Interviewer: The target is a Rieske domain-containing protein from Flavobacteriaceae: MKKLIFFFSLLGILTACSNDDNVNQNPNLLDVNVNYFVDMNLPQFNALNFPSNPVYIGNQGNGGIYVMNTGPNQFVAWDAADPNHPFTNECPTMELDGIQVTCACEGNTYELFTGNFMESENELQYTLWAYRVTVNGNNTLQITN

The starting antibody Fv, numbered sequentially along each chain, is: VH: EVQLVQSGPELKKPGASVKVSCKASGYTSTTYAINWVRQAPGQGLEWMGWILTKTGRTTYADDFKGRFVFSLDTSVSTAYLQISSLKAEDTAVYYCERSQNYGNWGQGTLVTVSS VL: DIQVTQSPSSLSASVGDRVTITCITSTDVFILLNWYQQKPGKVPKLLISGIPGLRPGVPSRFSGSGSGTDFTLTISSLQPEDVATYYCLQNYSKPKTFGQGTKVEIK

This is the structural model for those sequences.
Amino acid sequence: MKKLIFFFSLLGILTACSNDDNVNQNPNLLDVNVNYFVDMNLPQFNALNFPSNPVYIGNQGNGGIYVMNTGPNQFVAWDAADPNHPFTNECPTMELDGIQVTCACEGNTYELFTGNFMESENELQYTLWAYRVTVNGNNTLQITN
Amino acid sequence: EVQLVQSGPELKKPGASVKVSCKASGYTSTTYAINWVRQAPGQGLEWMGWILTKTGRTTYADDFKGRFVFSLDTSVSTAYLQISSLKAEDTAVYYCERSQNYGNWGQGTLVTVSS
Amino acid sequence: DIQVTQSPSSLSASVGDRVTITCITSTDVFILLNWYQQKPGKVPKLLISGIPGLRPGVPSRFSGSGSGTDFTLTISSLQPEDVATYYCLQNYSKPKTFGQGTKVEIK
């Protein structure tokens, strides 16, 4: 009786550990190589010197990338494709409104500080697809997978 | 650098309809939602709803479901607000707004409804 | 709908005074609260987008603070050009909701 409970407990622990290894397990998006240099002294990117001012980078990742200053030397970068359905011409790059993005197909809405979903007509499984941001100094960034 | 230019003031009688235009000009690098905001004379700001420019998907605040219709003509980069069955209480300035990095507001359209 | 209660509805202060305006939301809106300035006869102007997001070109005497449900706009030293009505807006959920506005005047 006690040994059966012990075996089930051990098996449960192993299953939980497997779930932690599923980074980038989004079936809707491609793990596209991203290695993008940002110079915030340029007019295109100078908004990144101010918090809560997202900038769109086209032709990167699945739907492009939204990058945003979140505080002193702190930045986030998100794929601009809705992570909860395939990226298609019918469901294009999400539309920006302040620090939120909304899928024009289904109205899925996410906030750009943490990438969490906010509003949806459907049950959502995935938050925004994140990219790493490295602050290089000289008012520049590197955005990578 | 992007400007939202709205149509001119309108004087209407109760029961008529009006269509306010909001044209985006200048550089447009990404897709932004277009918000509509009402301000009655001497009153505060009131969010009416928005329209997503890629698909025309709309969301209306409860007080604006029915007589108020947002639409798009993407061929001329223009959003529209149509108000049907106008009432005196619809007298207000109507703004379009796009929440890009610096916030863009149209100059406002005064709609006056009087007998 | 998220209700936003803005206070005071009006205030009168001297040049150089510290002025505070508060907004309280009926539910947690995280940091998604904006502040607008509307001078008489003008269109609204965005001052702050999110709490840390002072807009470029906005004087540094303006600051926003708070998160969750309690938010404050501060003008550290009131200037004559700051005479306006100020509005907050919760941008967390739709419908977006404005505060009632605060009219700021010089004594």
């Amino acid at each position: 009786m006690k040994k059966l409970i012990f075996f089930f407990s051990l098996l449960g622990i192993l299953t939980a550990c497997s779930n932690d290894d599923n980074v980038n397990q989004n079936p809707n998006l491609l793990d596209v190589n991203v290695n993008y240099f940002v110079d915030m002294n340029l007019p295109q990117f100078n908004a990144l010197n101010f918090p809560s001012n997202p900038v769109y980078i086209g032709n990167q990742g699945n739907g492009g990338i939204y990058v945003m200053n979140t505080g002193p030397n702190q930045f986030v970068a998100w794929d601009a494709a809705d992570p909860n359905h395939p990226f298609t011409n019918e469901c294009p790059t999400m539309e920006l409104d302040g620090i939120q993005v909304t899928c024009a197909c289904e109205g899925n809405t996410y906030e750009l500080f943490t990438g969490n979903f906010m509003e949806s007509e459907n049950e959502l499984q995935y938050t925004l697809w994140a990219y790493r941001v490295t602050v290089n100094g000289n008012n520049t960034l590197q955005i990578t997978n | 650098e992007v400007q939202l230019v709205q149509s001119g003031p309108e004087l209407k009688k109760p029961g008529a309809s009006v269509k306010v235009s909001c044209k985006a000009s200048g550089y447009t690098s990404t897709t932004y939602a277009i918000n509509w905001v009402r301000q009655a004379p001497g009153q505060g700001l009131e969010w009416m709803g928005w329209i997503l420019t890629k698909t025309g998907r709309t969301t209306y605040a409860d007080d604006f479901k029915g007589r108020f219709v947002f639409s798009l003509d993407t061929s001329v980069s223009t959003a529209y607000l149509q108000i049907s069955s106008l009432k005196a209480e619809d007298t207000a300035v109507y703004y379009c707004e796009r929440s890009q990095n610096y916030g863009n507001w149209g100059q406002g359209t005064l709609v006056t409804v009087s007998s | 709908d998220i209700q936003v209660t803005q206070s005071p509805s009006s205030l009168s202060a001297s040049v150089g005074d510290r002025v505070t305006i508060t907004c309280i939301t009926s539910t947690d809106v995280f940091i998604l609260l904006n502040w607008y300035q509307q001078k008489p006869g003008k269109v609204p102007k965005l001052l702050i987008s999110g709490i840390p997001g002072l807009r470029p070109g906005v004087p540094s005497r303006f600051s926003g603070s708070g998160s969750g449900t309690d938010f404050t706009l501060t003008i550290s030293s009131l200037q004559p050009e700051d005479v306006a009505t100020y509005y907050c807006l919760q941008n967390y959920s739709k419908p977006k909701t404005f505060g009632q506005g605060t009219k700021v005047e010089i004594k």

Designer: All structures here are computed, and so is every judgment of whether a mutation strengthens, weakens or preserves binding.

Interviewer: Is VH T30S together with VH S99K predicted to improve on the starting design?

Designer: No, it is a predicted step backward. VH Thr30 rests against target Tyr56, while VH Ser99 hydrogen-bonds to target Asp97 and, backbone to backbone, to Gly98. The variant cannot be placed reliably, and neither mutation can be blamed alone.

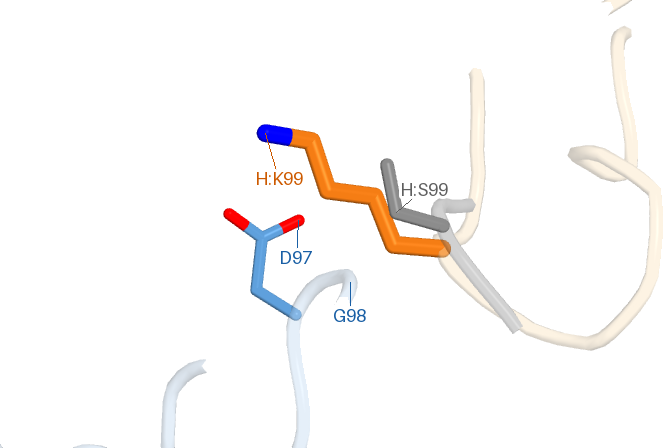
VH S99K overlaid near target Asp97 and Gly98, with the old side chain gray, the new one orange and target residues blue. Each close-up shows one of several predicted models, with close polar atoms joined by dashes; the description keeps to bonds found in a majority of the models.

Interviewer: Good or bad for binding: VL K94F?

Designer: Very bad, by prediction. VL Lys94 forms a salt bridge and a backbone hydrogen bond with target Glu119. Phenylalanine cannot pair with that charge, which may be why no dependable binding position emerges.

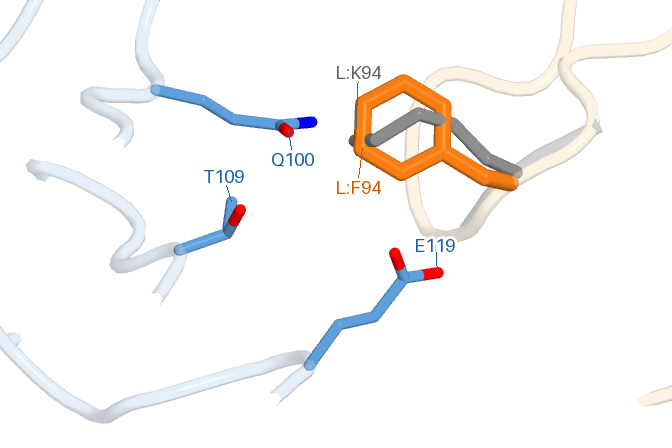
VL K94F overlaid near target Gln100, Thr109 and Glu119.

Interviewer: Is VH A33V going to bind the target worse?

Designer: No, it is expected to bind better. VH Ala33, in CDR-H1, offers just a backbone hydrogen bond to target Leu96. Valine keeps it and also nestles against target Glu95 and Asp97, apparently filling space that alanine leaves empty. This becomes the working design.

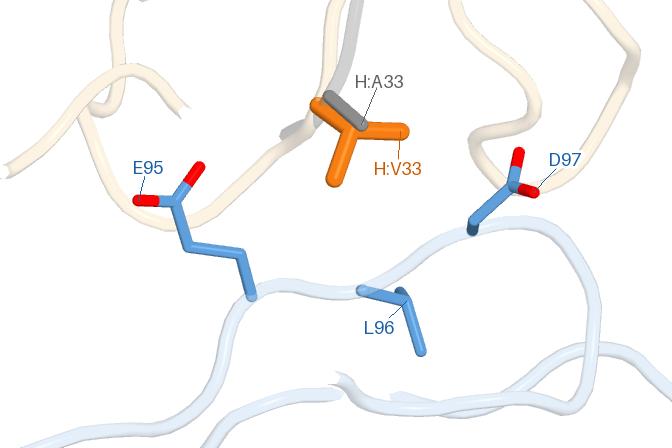
VH A33V with target Glu95, Leu96 and Asp97.

Interviewer: What is the net effect of adding VH Y102I?

Designer: Essentially none is predicted. VH Tyr102, in CDR-H3, only grazes target Asn46 and Ala47, and isoleucine makes no lasting contact. The ring seems to contribute little, and the working design is unchanged.

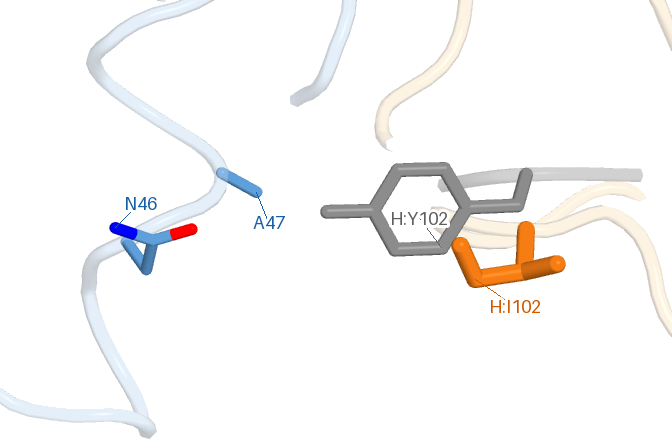
VH Y102I with target Asn46 and Ala47.

Interviewer: Does pairing VH T31N with VL R55Q improve on the working design?

Designer: Yes, the prediction is an improvement. VH Asn31 keeps threonine's backbone hydrogen bond to target Leu96 and adds contact with Thr93. VL Arg55 brushes target Ser52 and Asn53; glutamine brushes those and Pro51, while VL Pro52 loses its hold on target Pro51. The credit cannot be divided, and both mutations are carried forward.

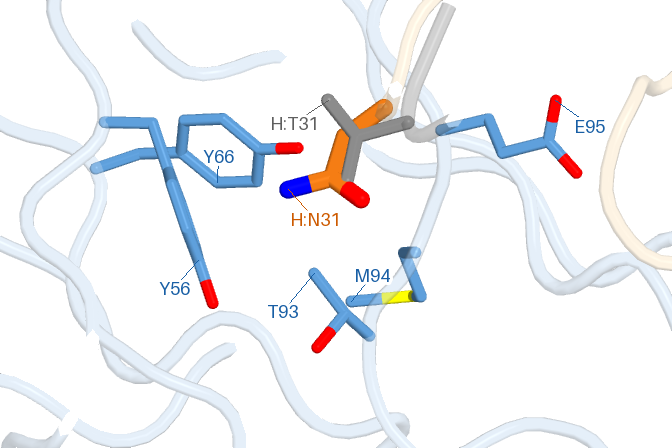
VH T31N with target Tyr56, Tyr66, Thr93, Met94 and Glu95.

Interviewer: Is VL S93R good or bad for binding?

Designer: The model rates it very bad. Arginine lies against target Glu119, which serine only skims, and VL Pro52 regains target Pro51. However, VH Asn31 loses target Thr93 and Leu96, and VH Val33 loses Glu95. The local gain seems to come at the expense of CDR-H1.

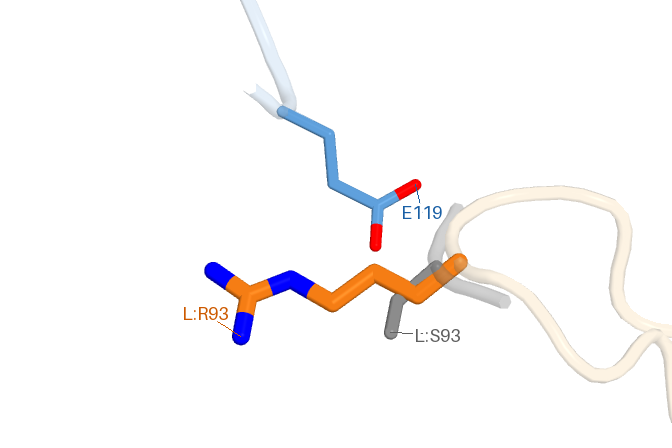
VL S93R with target Glu119.

Interviewer: Will VH S99R bind worse?

Designer: Yes, far worse in the prediction. Arginine makes a salt bridge with target Asp97, but serine's hydrogen bonds to Asp97 and Gly98 disappear and the antibody moves. VH Val33 and Leu52 find new contacts, while VH Asn31 loses target Thr93 and Leu96 and VH Val33 loses Glu95. The site probably lacks room for a long side chain, even one of complementary charge.

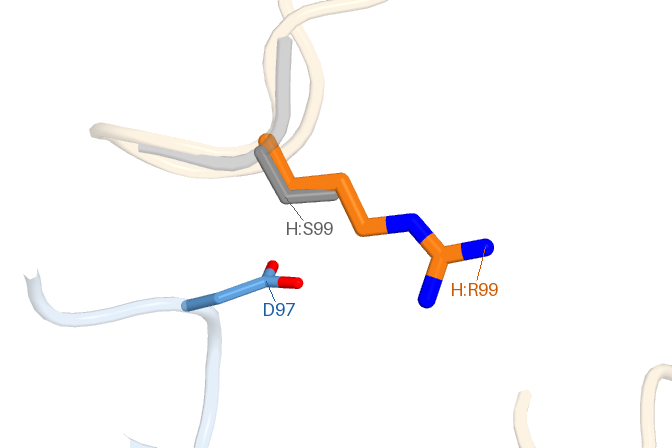
VH S99R with target Asp97, the old binder overlaid on the new pose.

Interviewer: What does VL P52A do to binding overall?

Designer: It brings a large predicted loss. VL Pro52 has only slight contact with target Phe113, yet the alanine variant has no trustworthy placement. That contact does not explain the result; perhaps proline's rigidity shapes CDR-L2.

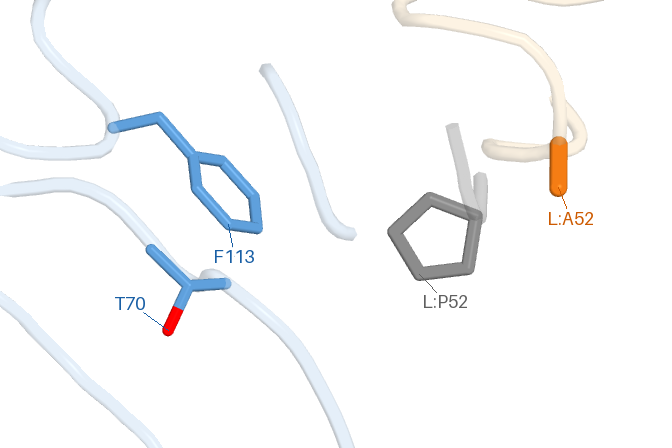
VL P52A overlaid near target Thr70 and Phe113.

Interviewer: Is VH V33E predicted to be an improvement?

Designer: No, a long step backward is predicted. Valine's contacts with target Glu95, Leu96 and Asp97 give way to a negative charge close to Asp97. The antibody is displaced, VH Asn31 loses its contacts, and VH Asn35 no longer hydrogen-bonds to target Asp97. Repulsion is the likely cause.

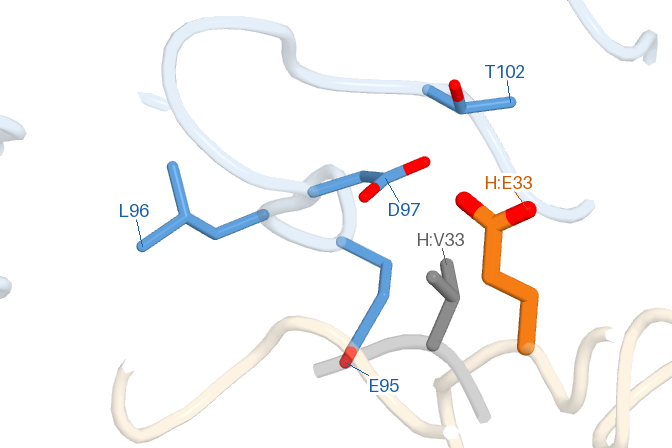
VH V33E with target Glu95, Leu96, Asp97 and Thr102.

Interviewer: Good or bad: VH L52R?

Designer: Very bad, as computed. VH Leu52, in CDR-H2, fits against target Glu95, Thr102 and Ala104. Arginine keeps Glu95 and Ala104 but loses Thr102, and VH Arg57 comes away from target Glu106. Despite the acid nearby, this spot seems to prefer a compact hydrophobic shape.

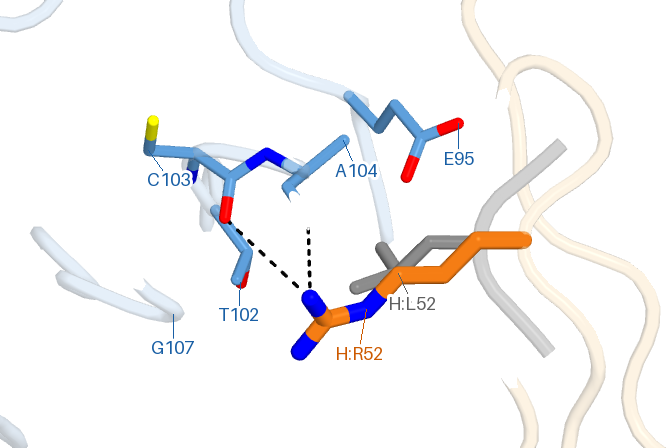
VH L52R with target Glu95, Thr102, Cys103, Ala104 and Gly107.

Interviewer: Is VH R57N combined with VH S99R going to bind worse?

Designer: Yes, it is expected to be much worse. VH Arg57 hydrogen-bonds to the backbone of target Cys105 and lies along Glu106 and Gly107, while VH Ser99 holds target Asp97 and Gly98. The variant's placement is uncertain. Since S99R does badly alone, this says little about Asn57.

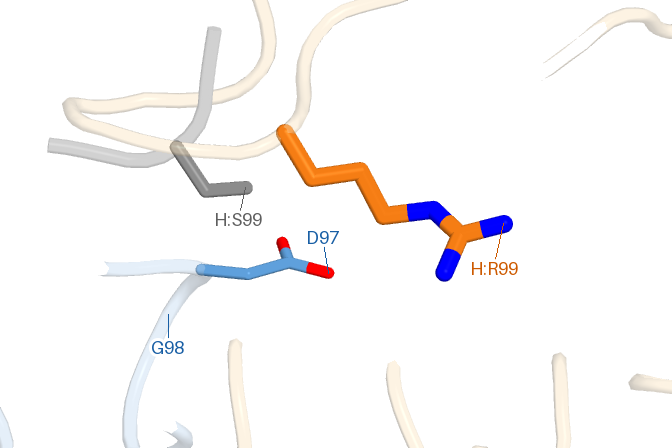
VH S99R with target Asp97 and Gly98.

Interviewer: What is the net effect of VH R57K with VL P56V?

Designer: A heavy net loss is predicted, with no reliable arrangement of the complex. Lysine keeps the charge but lacks the guanidinium group, which may matter beside target Cys105. Valine replaces a rigid proline that leans on target Phe50. Either mutation, or both, could be responsible.

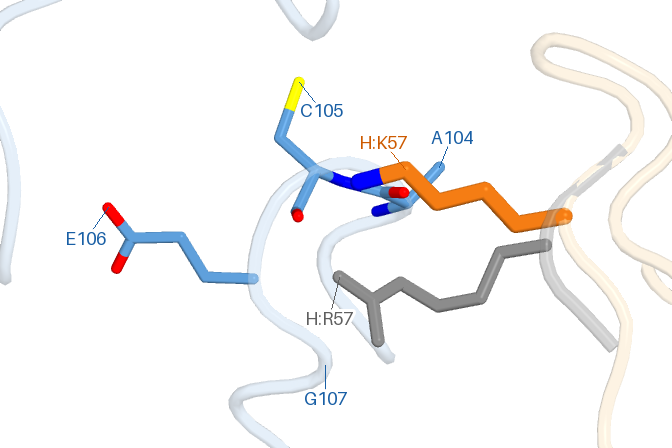
VH R57K overlaid near target Ala104, Cys105, Glu106 and Gly107.

Interviewer: Does VH N35A with VL F30H improve on the working design?

Designer: No, it is computed to fall far behind. Alanine cannot make the hydrogen bond from VH Asn35 to target Asp97. VL Phe30 sits against target Glu111, whereas histidine meets Trp129 and Ala130, hydrogen-bonding to the latter's backbone. The antibody docks differently altogether, and this trial cannot separate the two effects.

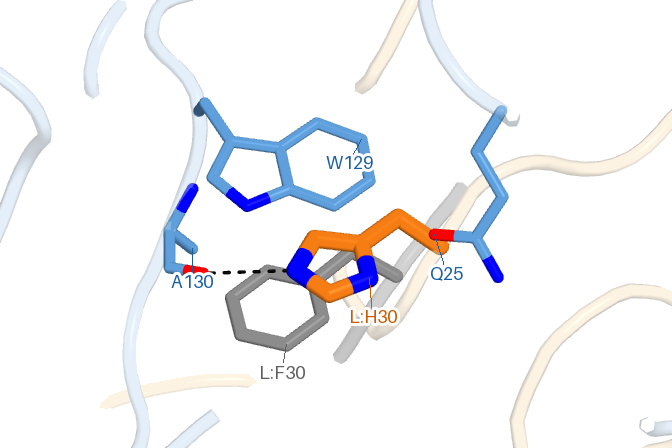
VL F30H with target Gln25, Trp129 and Ala130, the old binder overlaid on the new pose.

Interviewer: Is VL N91T good or bad for binding?

Designer: Good, the prediction says. VL Asn91, in CDR-L3, bonds to target Gln100 through its backbone. Threonine keeps that hydrogen bond and adds one from its side chain, whose hydroxyl seems better placed than the amide. It joins the working design.

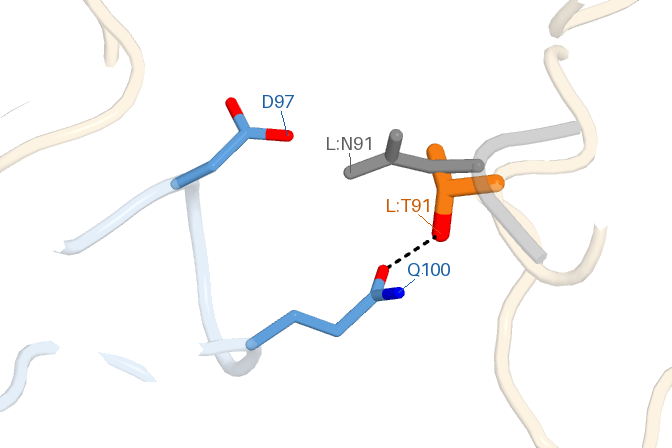
VL N91T with target Asp97 and Gln100.

Interviewer: Will VH Y102H bind worse?

Designer: No, about equally in the model. VH Tyr102 now has a backbone hydrogen bond to target Asn53, which histidine only brushes. As with isoleucine, this side chain seems to matter little. Tyrosine stays.

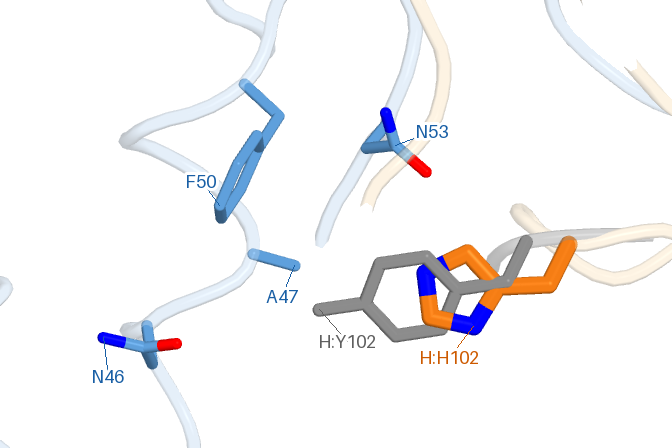
VH Y102H with target Asn46, Ala47, Phe50 and Asn53.

Interviewer: What is the net effect of VH V33M?

Designer: No clear change is predicted. Methionine retains contact with target Asp97 but gives up Glu95 and the backbone bond to Leu96, and VH Trp50 loses target Asp97 and Thr102. The contacts do not explain the tie, though it suggests that another nonpolar side chain larger than alanine can serve. Valine stays.

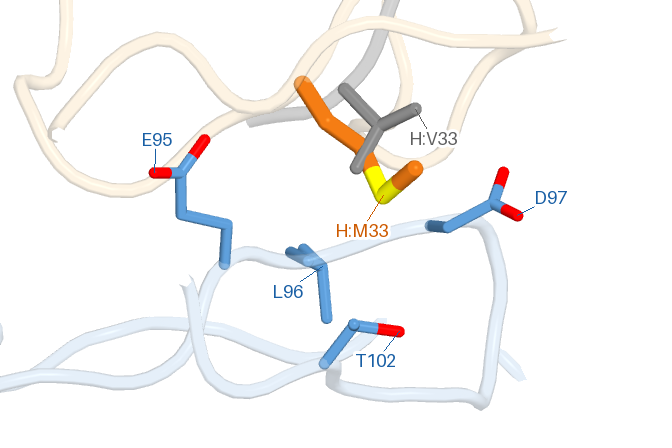
VH V33M with target Glu95, Leu96, Asp97 and Thr102.

Interviewer: Is VL F30M predicted to be an improvement?

Designer: No, a major predicted setback. VL Phe30, in CDR-L1, lies against target Glu111 and Phe113, while methionine finds no stable partner. The antibody slides, separating VH Ser99, Gln100 and Tyr102 from target Gly98, Leu96 and Asn53, respectively. A flexible chain apparently cannot replace the flat ring.

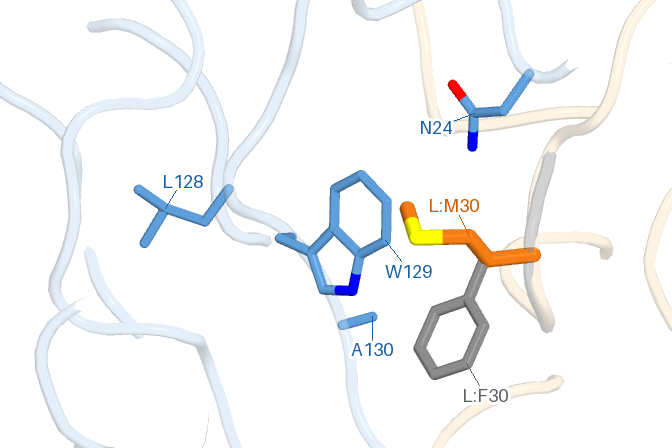
VL F30M with target Asn24, Leu128, Trp129 and Ala130, the old binder overlaid on the new pose.

Interviewer: Which design comes out best overall?

Designer: The one carrying VH T31N, VH A33V, VL R55Q and VL N91T. It is predicted to bind far better than the start, with a confidently modelled interface. Its sequence is: VH: EVQLVQSGPELKKPGASVKVSCKASGYTSTNYVINWVRQAPGQGLEWMGWILTKTGRTTYADDFKGRFVFSLDTSVSTAYLQISSLKAEDTAVYYCERSQNYGNWGQGTLVTVSS VL: DIQVTQSPSSLSASVGDRVTITCITSTDVFILLNWYQQKPGKVPKLLISGIPGLQPGVPSRFSGSGSGTDFTLTISSLQPEDVATYYCLQTYSKPKTFGQGTKVEIK

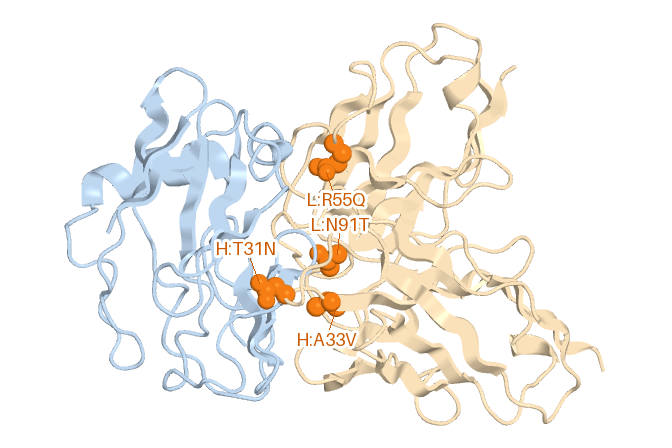
The whole final complex, with the target pale blue, the binder pale orange and side chains that differ from the start as orange spheres.

Interviewer: What does this target want from a binder?

Designer: The predictions favor a close fit to the target's stretch from Glu95 to Gln100. That means a nonpolar side chain such as valine at VH 33, a small serine at VH 99 and threonine at VL 91, with VH Asn35 and VL Lys96 as partners for target Asp97. Beside it, VH Trp50, Leu52 and Arg57 cover target Thr102 to Glu106, and VL Phe30 supplies an aromatic ring for target Glu111 and Phe113. VH Asn31 and VL Gln55 are favored as a pair, VL Pro52 and Lys94 appear worth keeping, and VH 102 is tolerant.

The predictions disfavor an acid at VH 33, losing the ring at VL 30, and arginine at VH 52, VH 99 or VL 93. Even on this acidic surface, added positive charge does not appear to make up for a disturbed fit.